Designing a minibinder against a Pseudanabaena chemotaxis protein

The target is a chemotaxis protein, or possibly one domain of it, from an unclassified Pseudanabaena.

Target sequence: MTKVPDRSRWTDDRLDRMSDTVERLGERVDSFVFESQRLFNSLGEGQARVDAAVESMVDAVTRLTRNSAQQLQAIQQMQTEVREMQAEVRGLQVENRRILQRVFGDE

Starting binder: DSEIERSARRGIRISERLFDNISRLEDALEELDPDGDDEEIQRQIRQARSLKRSIRAIAADFQELIDIVEEAEADANS

The predicted pose of the binder on its target:
């Protein structure tokens, strides 16, 4: 019977803090994903304008093309990192449930 | 226990990478409109800055999870 050590480690206050933090983290990550997608879509529209201008403005377009490549690289890396962050949050949600089950598992 | 702490530390590292990439995007946008005359680019810069604040709050949440676990471990060892 290990319930007493688990209750001394995972007090009601700690369980509440953990659950609240995981919930808040999930909400903040969801908001970040939504807002980042809005920004990425807006940048994609700007890149289309650059493409349309290419033939008529060689020197200016060279600078814009380099800038667009920098933006695209950052966006692609961020999309990978967002997926990794979402995976971490899902894993934390699972572990939080497992802790609750260990502490209250026969309920 | 150690799984939550390890996951949260990975989350902090991801947050740091996101912050760096958002900063690179912000820098590219500032370079594109150095005089601040393009309203759409300035809106995008403000969005990037807002994302940087959001990622800092996310990193703080990951740190809170670490703090909770370390407190629990310290109490178990006393």
């Amino acid at each position: 019977m290990t319930k007493v050590p688990d209750r001394s480690r995972w007090t009601d206050d700690r369980l509440d803090r953990m659950s609240d933090t995981v919930e808040r983290l999930g909400e903040r990550v969801d908001s970040f994903v939504f807002e980042s997608q809005r920004l990425f879509n807006s940048l994609g529209e700007g890149q289309a304008r650059v493409d349309a201008a290419v033939e008529s403005m060689v020197d200016a377009v060279t600078r814009l093309t380099r800038n667009s490549a920098q933006q695209l690289q950052a966006i692609q890396q961020m999309q990978t990192e967002v997926r990794e962050m979402q995976a971490e949050v899902r894993g934390l949600q699972v572990e939080n449930r497992r802790i609750l089950q260990r502490v209250f598992g026969d309920e | 226990d150690s799984e939550i702490e390890r996951s949260a530390r990975r989350g902090i590292r991801i947050s740091e990478r996101l912050f760096d990439n958002i900063s690179r995007l912000e820098d590219a946008l500032e370079e594109l409109d150095p005089d601040g005359d393009d309203e759409e680019i300035q809106r995008q810069i403000r969005q990037a800055r807002s994302l940087k604040r959001s990622i800092r709050a996310i990193a703080a949440d990951f740190q809170e999870l670490i703090d909770i676990v370390e407190e629990a471990e310290a109490d178990a060892n006393s």

Every structure here, and every gain, loss or lack of change, is computed rather than measured.

1. Q: What happens when the binder has glutamine in place of Ser15, histidine in place of Arg17 and methionine in place of Leu29? A: Predicted binding is essentially unchanged, so the starting design remains the baseline. His17 still rests against target Glu81 but lacks arginine's salt bridges to target Glu81 and Glu84. The other two positions keep their old contacts.

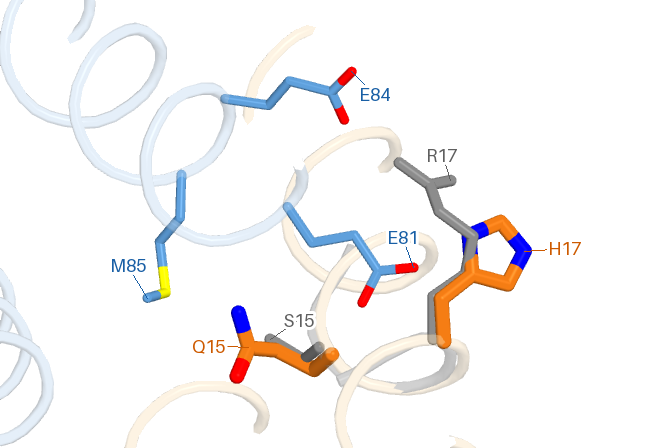
Histidine in place of Arg17 and glutamine in place of Ser15, with old side chains gray, new ones orange, and target Glu81, Glu84 and Met85 blue. The close-ups each come from a single predicted structure, whose polar contacts are dashed; the text follows the consensus of the predictions, so the two can differ.

2. Q: What about valine in place of Ala28, glutamine in place of Glu31 and glutamate in place of Leu32? A: The modelled interface improves, and this becomes the baseline. Val28 settles against target Asn67, Gln70 and Gln71, while Glu32 hydrogen-bonds to target Gln71. This amide-rich patch plausibly suits a hydrogen-bond acceptor better than leucine, although the round isolates no single substitution.

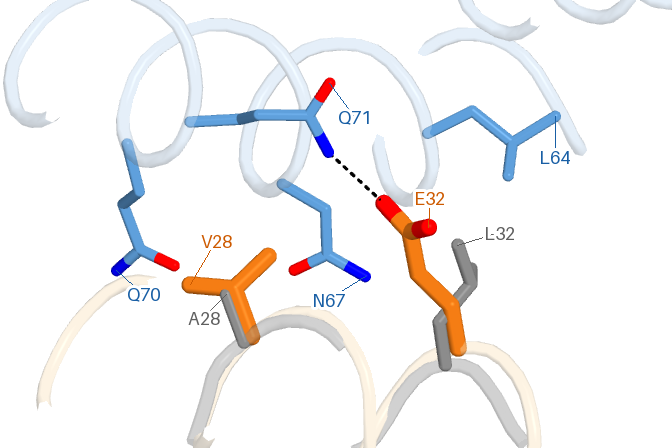
Valine in place of Ala28 and glutamate in place of Leu32, with target Asn67, Gln70 and Gln71.

3. Q: How does the binder fare with phenylalanine in place of Arg10, serine in place of Leu65 and alanine in place of Ile68? A: It is predicted to bind worse, and the baseline stays. The salt bridge from Arg10 to target Glu88 disappears. The smaller residues at 65 and 68 give up packing against target Trp10, Val22 and Leu92, so both charge pairing and hydrophobic burial may suffer.

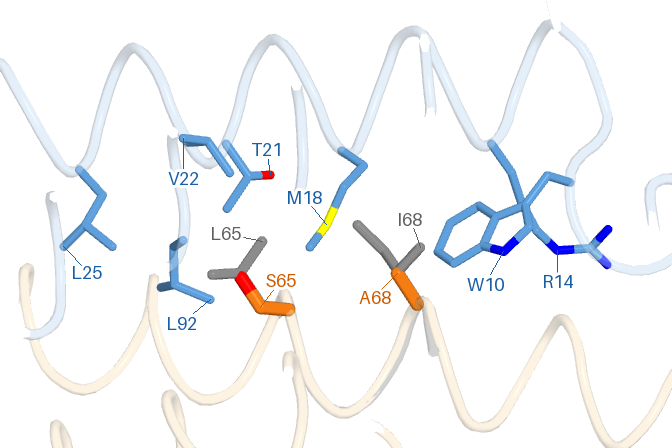
Serine in place of Leu65 and alanine in place of Ile68, with target Trp10, Met18, Val22 and Leu92.

4. Q: What follows from tyrosine in place of Phe62, glycine in place of Leu65 and aspartate in place of Glu73? A: Predicted binding is about the same, and none is kept. Glycine sheds most of leucine's contacts, but the binder shifts, with Tyr62 hydrogen-bonding to target Asn67 and Asp73 pairing with target Arg9. These contacts may compensate, so the result says little about glycine in the original arrangement.

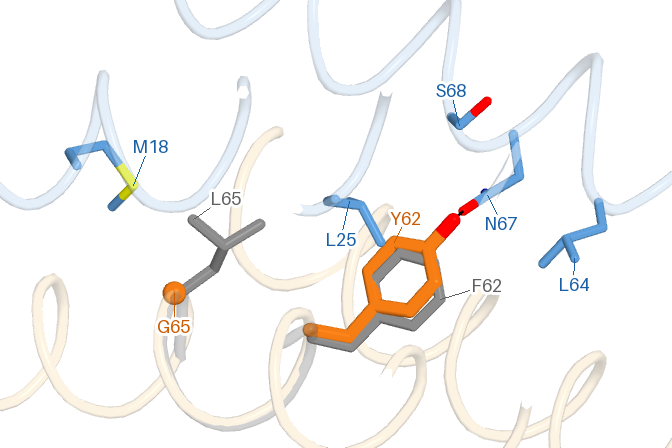
Tyrosine in place of Phe62 and glycine in place of Leu65, with target Met18, Leu25 and Asn67, the old binder overlaid on the new pose.

5. Q: And isoleucine in place of Val28, leucine in place of Asp38 and valine in place of Ala57? A: Expected affinity holds level, leaving the baseline as it is. The binder moves here too: Ile28 meets target Arg49, and Ile4 leaves target Leu92 for target Ile75 and Met78. The binder's Leu38, in a loop, finds no lasting partner, while Val57 stays against target Arg28.

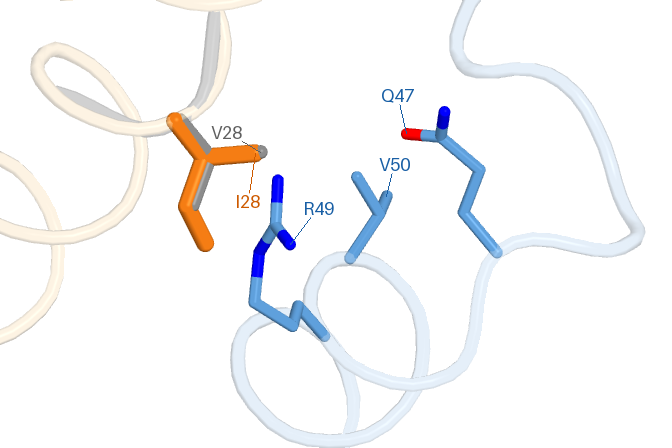
Isoleucine in place of Val28, with target Gln47, Arg49 and Val50, the old binder overlaid on the new pose.

6. Q: What comes of methionine in place of Leu25, proline in place of Leu29 and threonine in place of Glu32? A: The combination is predicted to impair binding and is dropped. Met25 reaches further, to target Leu39 and Phe40, but position 32 loses its hydrogen bond to target Gln71. Proline, which has no backbone amide hydrogen, may also strain the first helix.

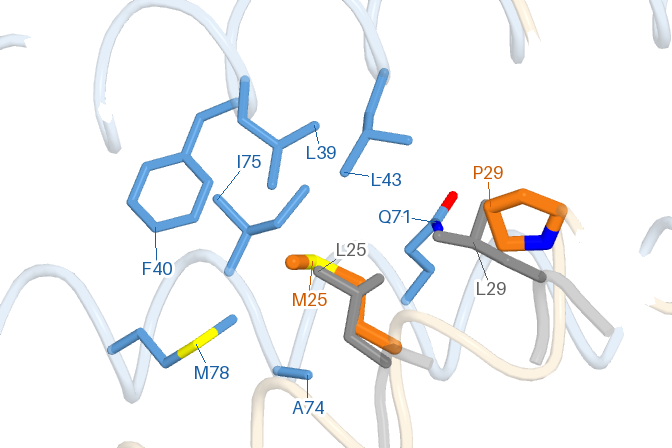
Methionine in place of Leu25 and proline in place of Leu29, with target Leu39, Phe40, Leu43 and Gln71.

7. Q: What if the binder carries leucine in place of Glu32, aspartate in place of Glu40 and glutamate in place of Ala72? A: Predicted binding is reduced, so the baseline stands. Glu72 gains a salt bridge to target Arg14 and a hydrogen bond to the backbone of target Trp10. These may be outweighed by losing Glu32's bond to target Gln71 and Leu65's packing against target Met18.

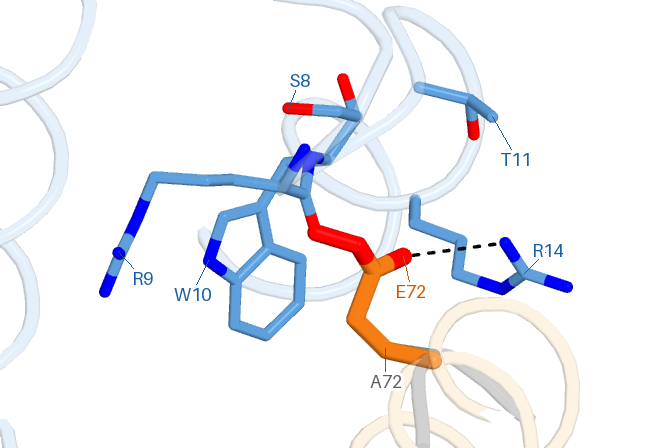
Glutamate in place of Ala72, with target Arg9, Trp10 and Arg14.

8. Q: How about aspartate in place of Asn21, alanine in place of Val28 and asparagine in place of Gln47? A: This set is expected to enhance affinity and becomes the baseline. The contacts do not explain why. Asp21 stays against target Met78 but trades a hydrogen bond to target Glu81 for a potentially repulsive approach, and both Ala28 and Asn47 now only graze the target.

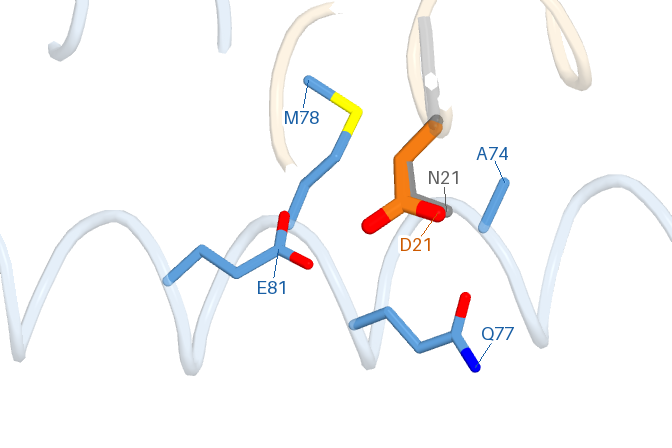
Aspartate in place of Asn21, with target Gln77, Met78 and Glu81.

9. Q: What is the effect of methionine in place of Ile22, arginine in place of Glu32 and serine in place of Glu71? A: The modelled interface deteriorates sharply, and the variant is discarded. Arg32 hydrogen-bonds to target Asn67 and Ser68 instead of Gln71. Ser71 exchanges a salt bridge with target Arg17 for hydrogen bonds to target Arg14. Met22 keeps the same partners, so the lost glutamates are the likelier causes.

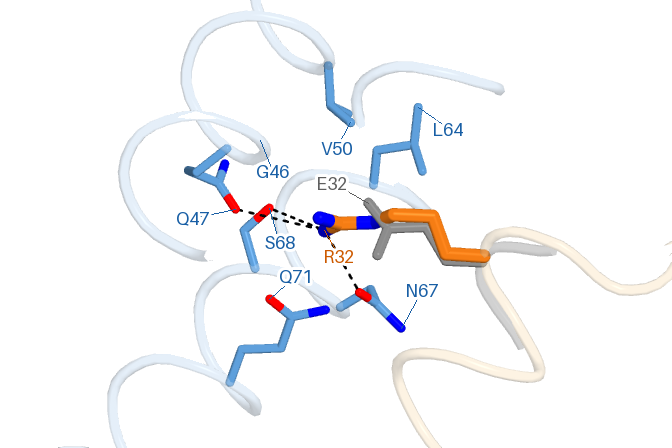
Arginine in place of Glu32, with target Asn67, Ser68 and Gln71.

10. Q: What happens with arginine in place of Leu18, tyrosine in place of Asp61 and histidine in place of Leu65? A: The design is predicted to bind far worse and is set aside. It cannot be placed reliably, so its contacts are unknown. In the baseline, the leucines cover hydrophobic patches around target Phe32 and Met18, and Asp61 pairs with target Arg24 and Arg28. The replacements seem poorly suited to those roles.

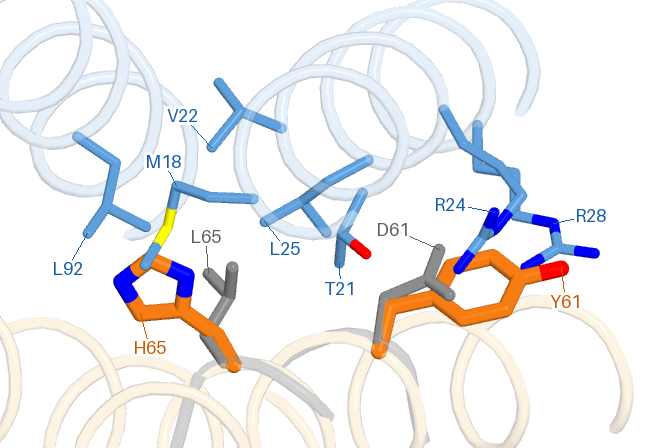
Tyrosine in place of Asp61 and histidine in place of Leu65, overlaid on the earlier pose, with target Met18, Arg24 and Arg28.

11. Q: And glutamate in place of Asp21, asparagine in place of Gln44 and lysine in place of Ile68? A: Predicted binding is greatly reduced, and nothing carries forward. Again the binder's position is uncertain. Lysine would bring positive charge close to target Arg14 and Arg17, and the shorter asparagine might miss Gln44's hydrogen bonds to target Ser42, but both are inferences from the baseline.

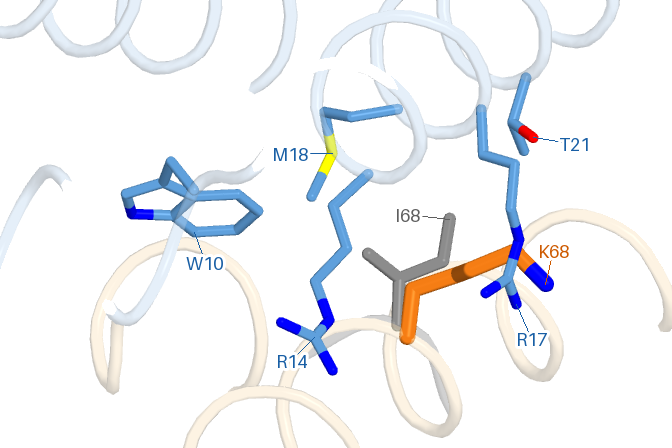
Lysine in place of Ile68, overlaid on the earlier pose, with target Trp10, Arg14, Arg17 and Met18.

12. Q: What follows from histidine in place of Arg17, leucine in place of Ala28 and histidine in place of Glu32? A: Together they are expected to reduce affinity, so the baseline holds. Leu28 and His32 both lie against the target, but the salt bridges to target Glu81 and Glu84 and the hydrogen bond to target Gln71 are gone. Since His17 is tolerated in round 1, suspicion leans toward the other substitutions.

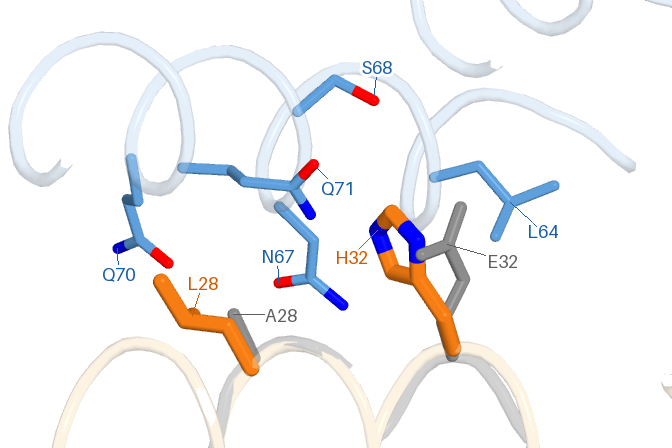
Histidine in place of Glu32 and leucine in place of Ala28, with target Leu64, Asn67, Gln70 and Gln71.

13. Q: How does the binder fare with methionine in place of Leu18, phenylalanine in place of Leu29 and aspartate in place of Glu40? A: It is predicted to bind about as well, and is not adopted. Met18 preserves hydrophobic contact with target Phe32 and Met78. Phe29 gains packing against target Leu39 and Gln71, perhaps offsetting the contacts that Leu25 and Gln44 lose with target Leu43.

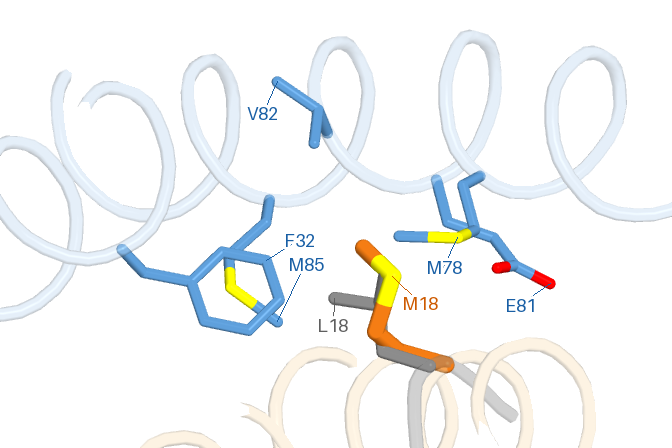
Methionine in place of Leu18, with target Phe32, Met78 and Val82.

14. Q: What about alanine in place of Leu18, asparagine in place of Glu32 and alanine in place of Phe62? A: The modelled interface deteriorates, and the baseline is retained. Ala18 no longer reaches target Phe32, Met78 or Met85, and Ala62 lets go of target Leu25, Met85 and Leu92, probably leaving the core underfilled. Asn32 also bonds to target Asn67 rather than Gln71.

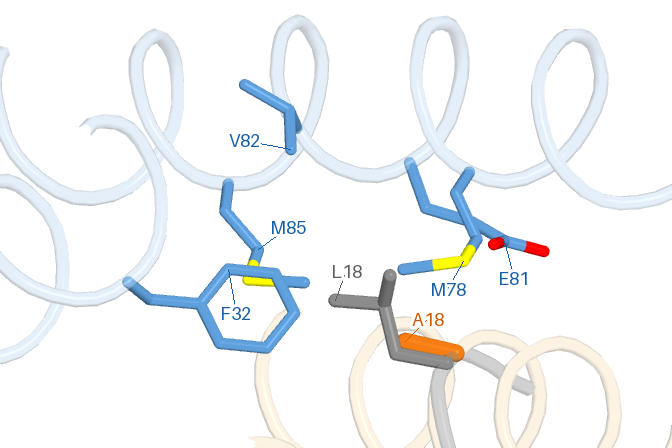
Alanine in place of Leu18, with target Phe32, Met78, Glu81 and Met85.

15. Q: What comes of proline in place of Glu3, proline in place of Ala28 and glutamate in place of Leu51? A: Predicted binding is roughly unchanged, as is reflected in keeping the baseline. Pro3 removes a negative charge near target Glu95. Glu51 adds one near target Glu35, yet still lies against target Phe32 and hydrogen-bonds to target Ser36. Glu32 loses its bond to target Gln71 while Leu25 gains contacts, so the effects may cancel.

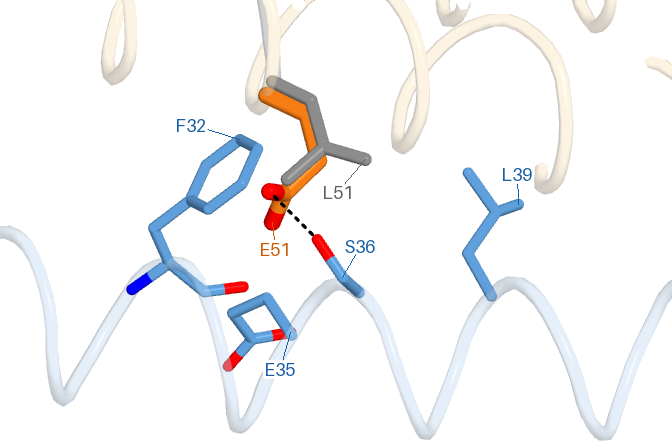
Glutamate in place of Leu51, with target Phe32, Glu35 and Ser36.

16. Q: What if the binder carries serine in place of Arg17, histidine in place of Ala28 and tryptophan in place of Glu32? A: This is predicted to impair binding severely and is dropped. None of the new residues holds a stable contact. Losing the salt bridges to target Glu81 and Glu84 and the bond to target Gln71, with little in return, plausibly explains the fall.

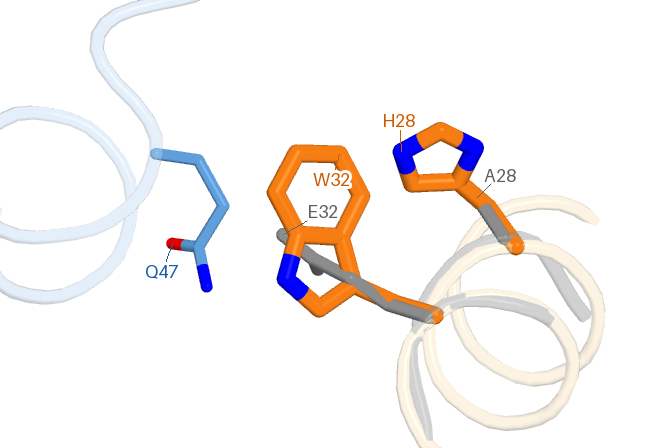
Tryptophan in place of Glu32 and histidine in place of Ala28, with target Gln47, the old binder overlaid on the new pose.

17. Q: How about leucine in place of Ala48, leucine in place of Glu73 and isoleucine in place of Ala76? A: The variant is predicted to bind worse and is not kept. Leu48 leans on target Leu39, Ile76 stays against target Arg9, and position 73 loses only a glancing touch. The contacts offer no clear explanation.

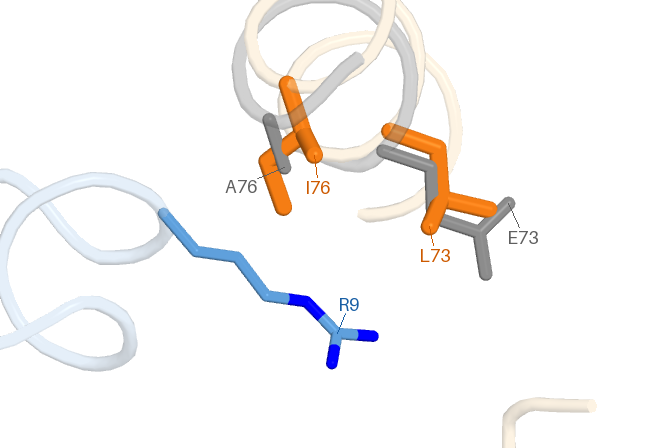
Isoleucine in place of Ala76 and leucine in place of Glu73, with target Arg9.

18. Q: What is the effect of asparagine in place of Ile14, alanine in place of Ile22 and phenylalanine in place of Leu29? A: They are expected to reduce affinity greatly, and the baseline stays. Asn14 adds hydrogen bonds to target Glu84 and the backbone of target Glu81, while Ala22 loses target Phe32. Phe29 is tolerated in round 13, which points to the isoleucines' missing hydrophobic bulk as the likelier cause.

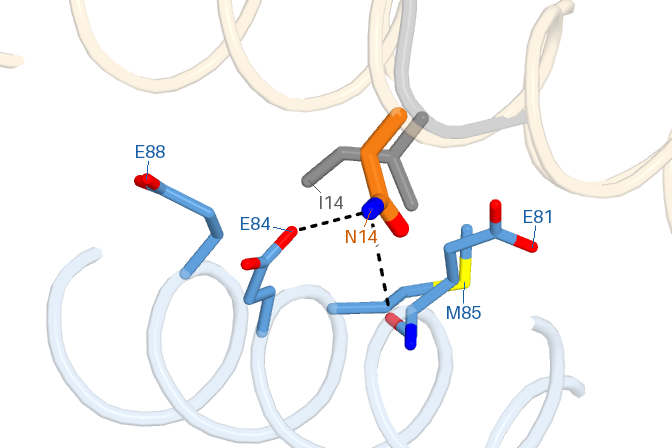
Asparagine in place of Ile14, with target Glu81, Glu84 and Met85.

19. Q: What happens with histidine in place of Leu25, asparagine in place of Leu51 and isoleucine in place of Phe62? A: Predicted binding falls steeply, and the set is rejected. His25 loses target Gln71, Asn51 loses target Glu35, and Ile62 exchanges target Met85 and Leu92 for target Leu64. The binder's Leu18 also parts from target Met85, suggesting that the core loosens more widely.

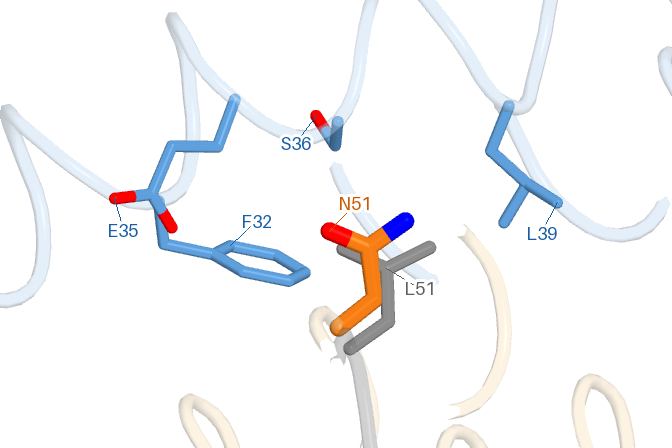
Asparagine in place of Leu51, with target Phe32, Glu35 and Ser36, the old binder overlaid on the new pose.

The best design is the baseline from round 8, which is predicted to bind far better than the start and has a confidently modelled interface. It carries aspartate in place of Asn21, glutamine in place of Glu31, glutamate in place of Leu32 and asparagine in place of Gln47.

Final binder: DSEIERSARRGIRISERLFDDISRLEDALEQEDPDGDDEEIQRQIRNARSLKRSIRAIAADFQELIDIVEEAEADANS

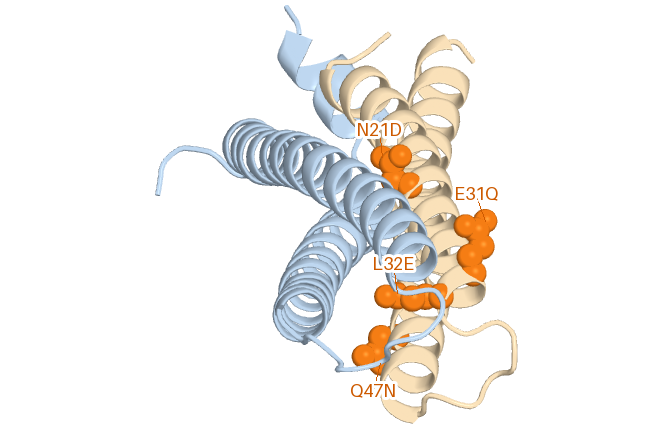
The final complex, with the target pale blue, the binder pale orange and side chains that differ from the start as orange spheres.

The predictions favor a binder whose two helices lay large hydrophobic side chains along the target. The binder's Ile14, Leu18, Ile22, Ile55, Ile58 and Phe62 cover the surface around target Leu25, Phe32, Met78 and Met85, while its Ile4, Leu65 and Ile68 gather around target Met18. Methionine appears acceptable at binder position 18, as does glutamate at 51.

Around that core, the favored design matches charges: binder Arg10 and Arg17 face target Glu88, Glu81 and Glu84, and acidic residues at binder positions 61, 64, 71 and 75 face target Arg14, Arg17, Arg24 and Arg28. Glutamate looks preferable at binder position 32, where it hydrogen-bonds to target Gln71. Every round replacing it lowers predicted binding, though always alongside other substitutions, and round 15 suggests that losing the bond itself can be offset.

The predictions generally disfavor shrinking core side chains or making them polar, removing several polar links at once, and adding positive charge beside the target's arginines. Extra contacts alone are no assurance of better predicted binding, and because the substitutions come in groups, each single-position preference remains an inference.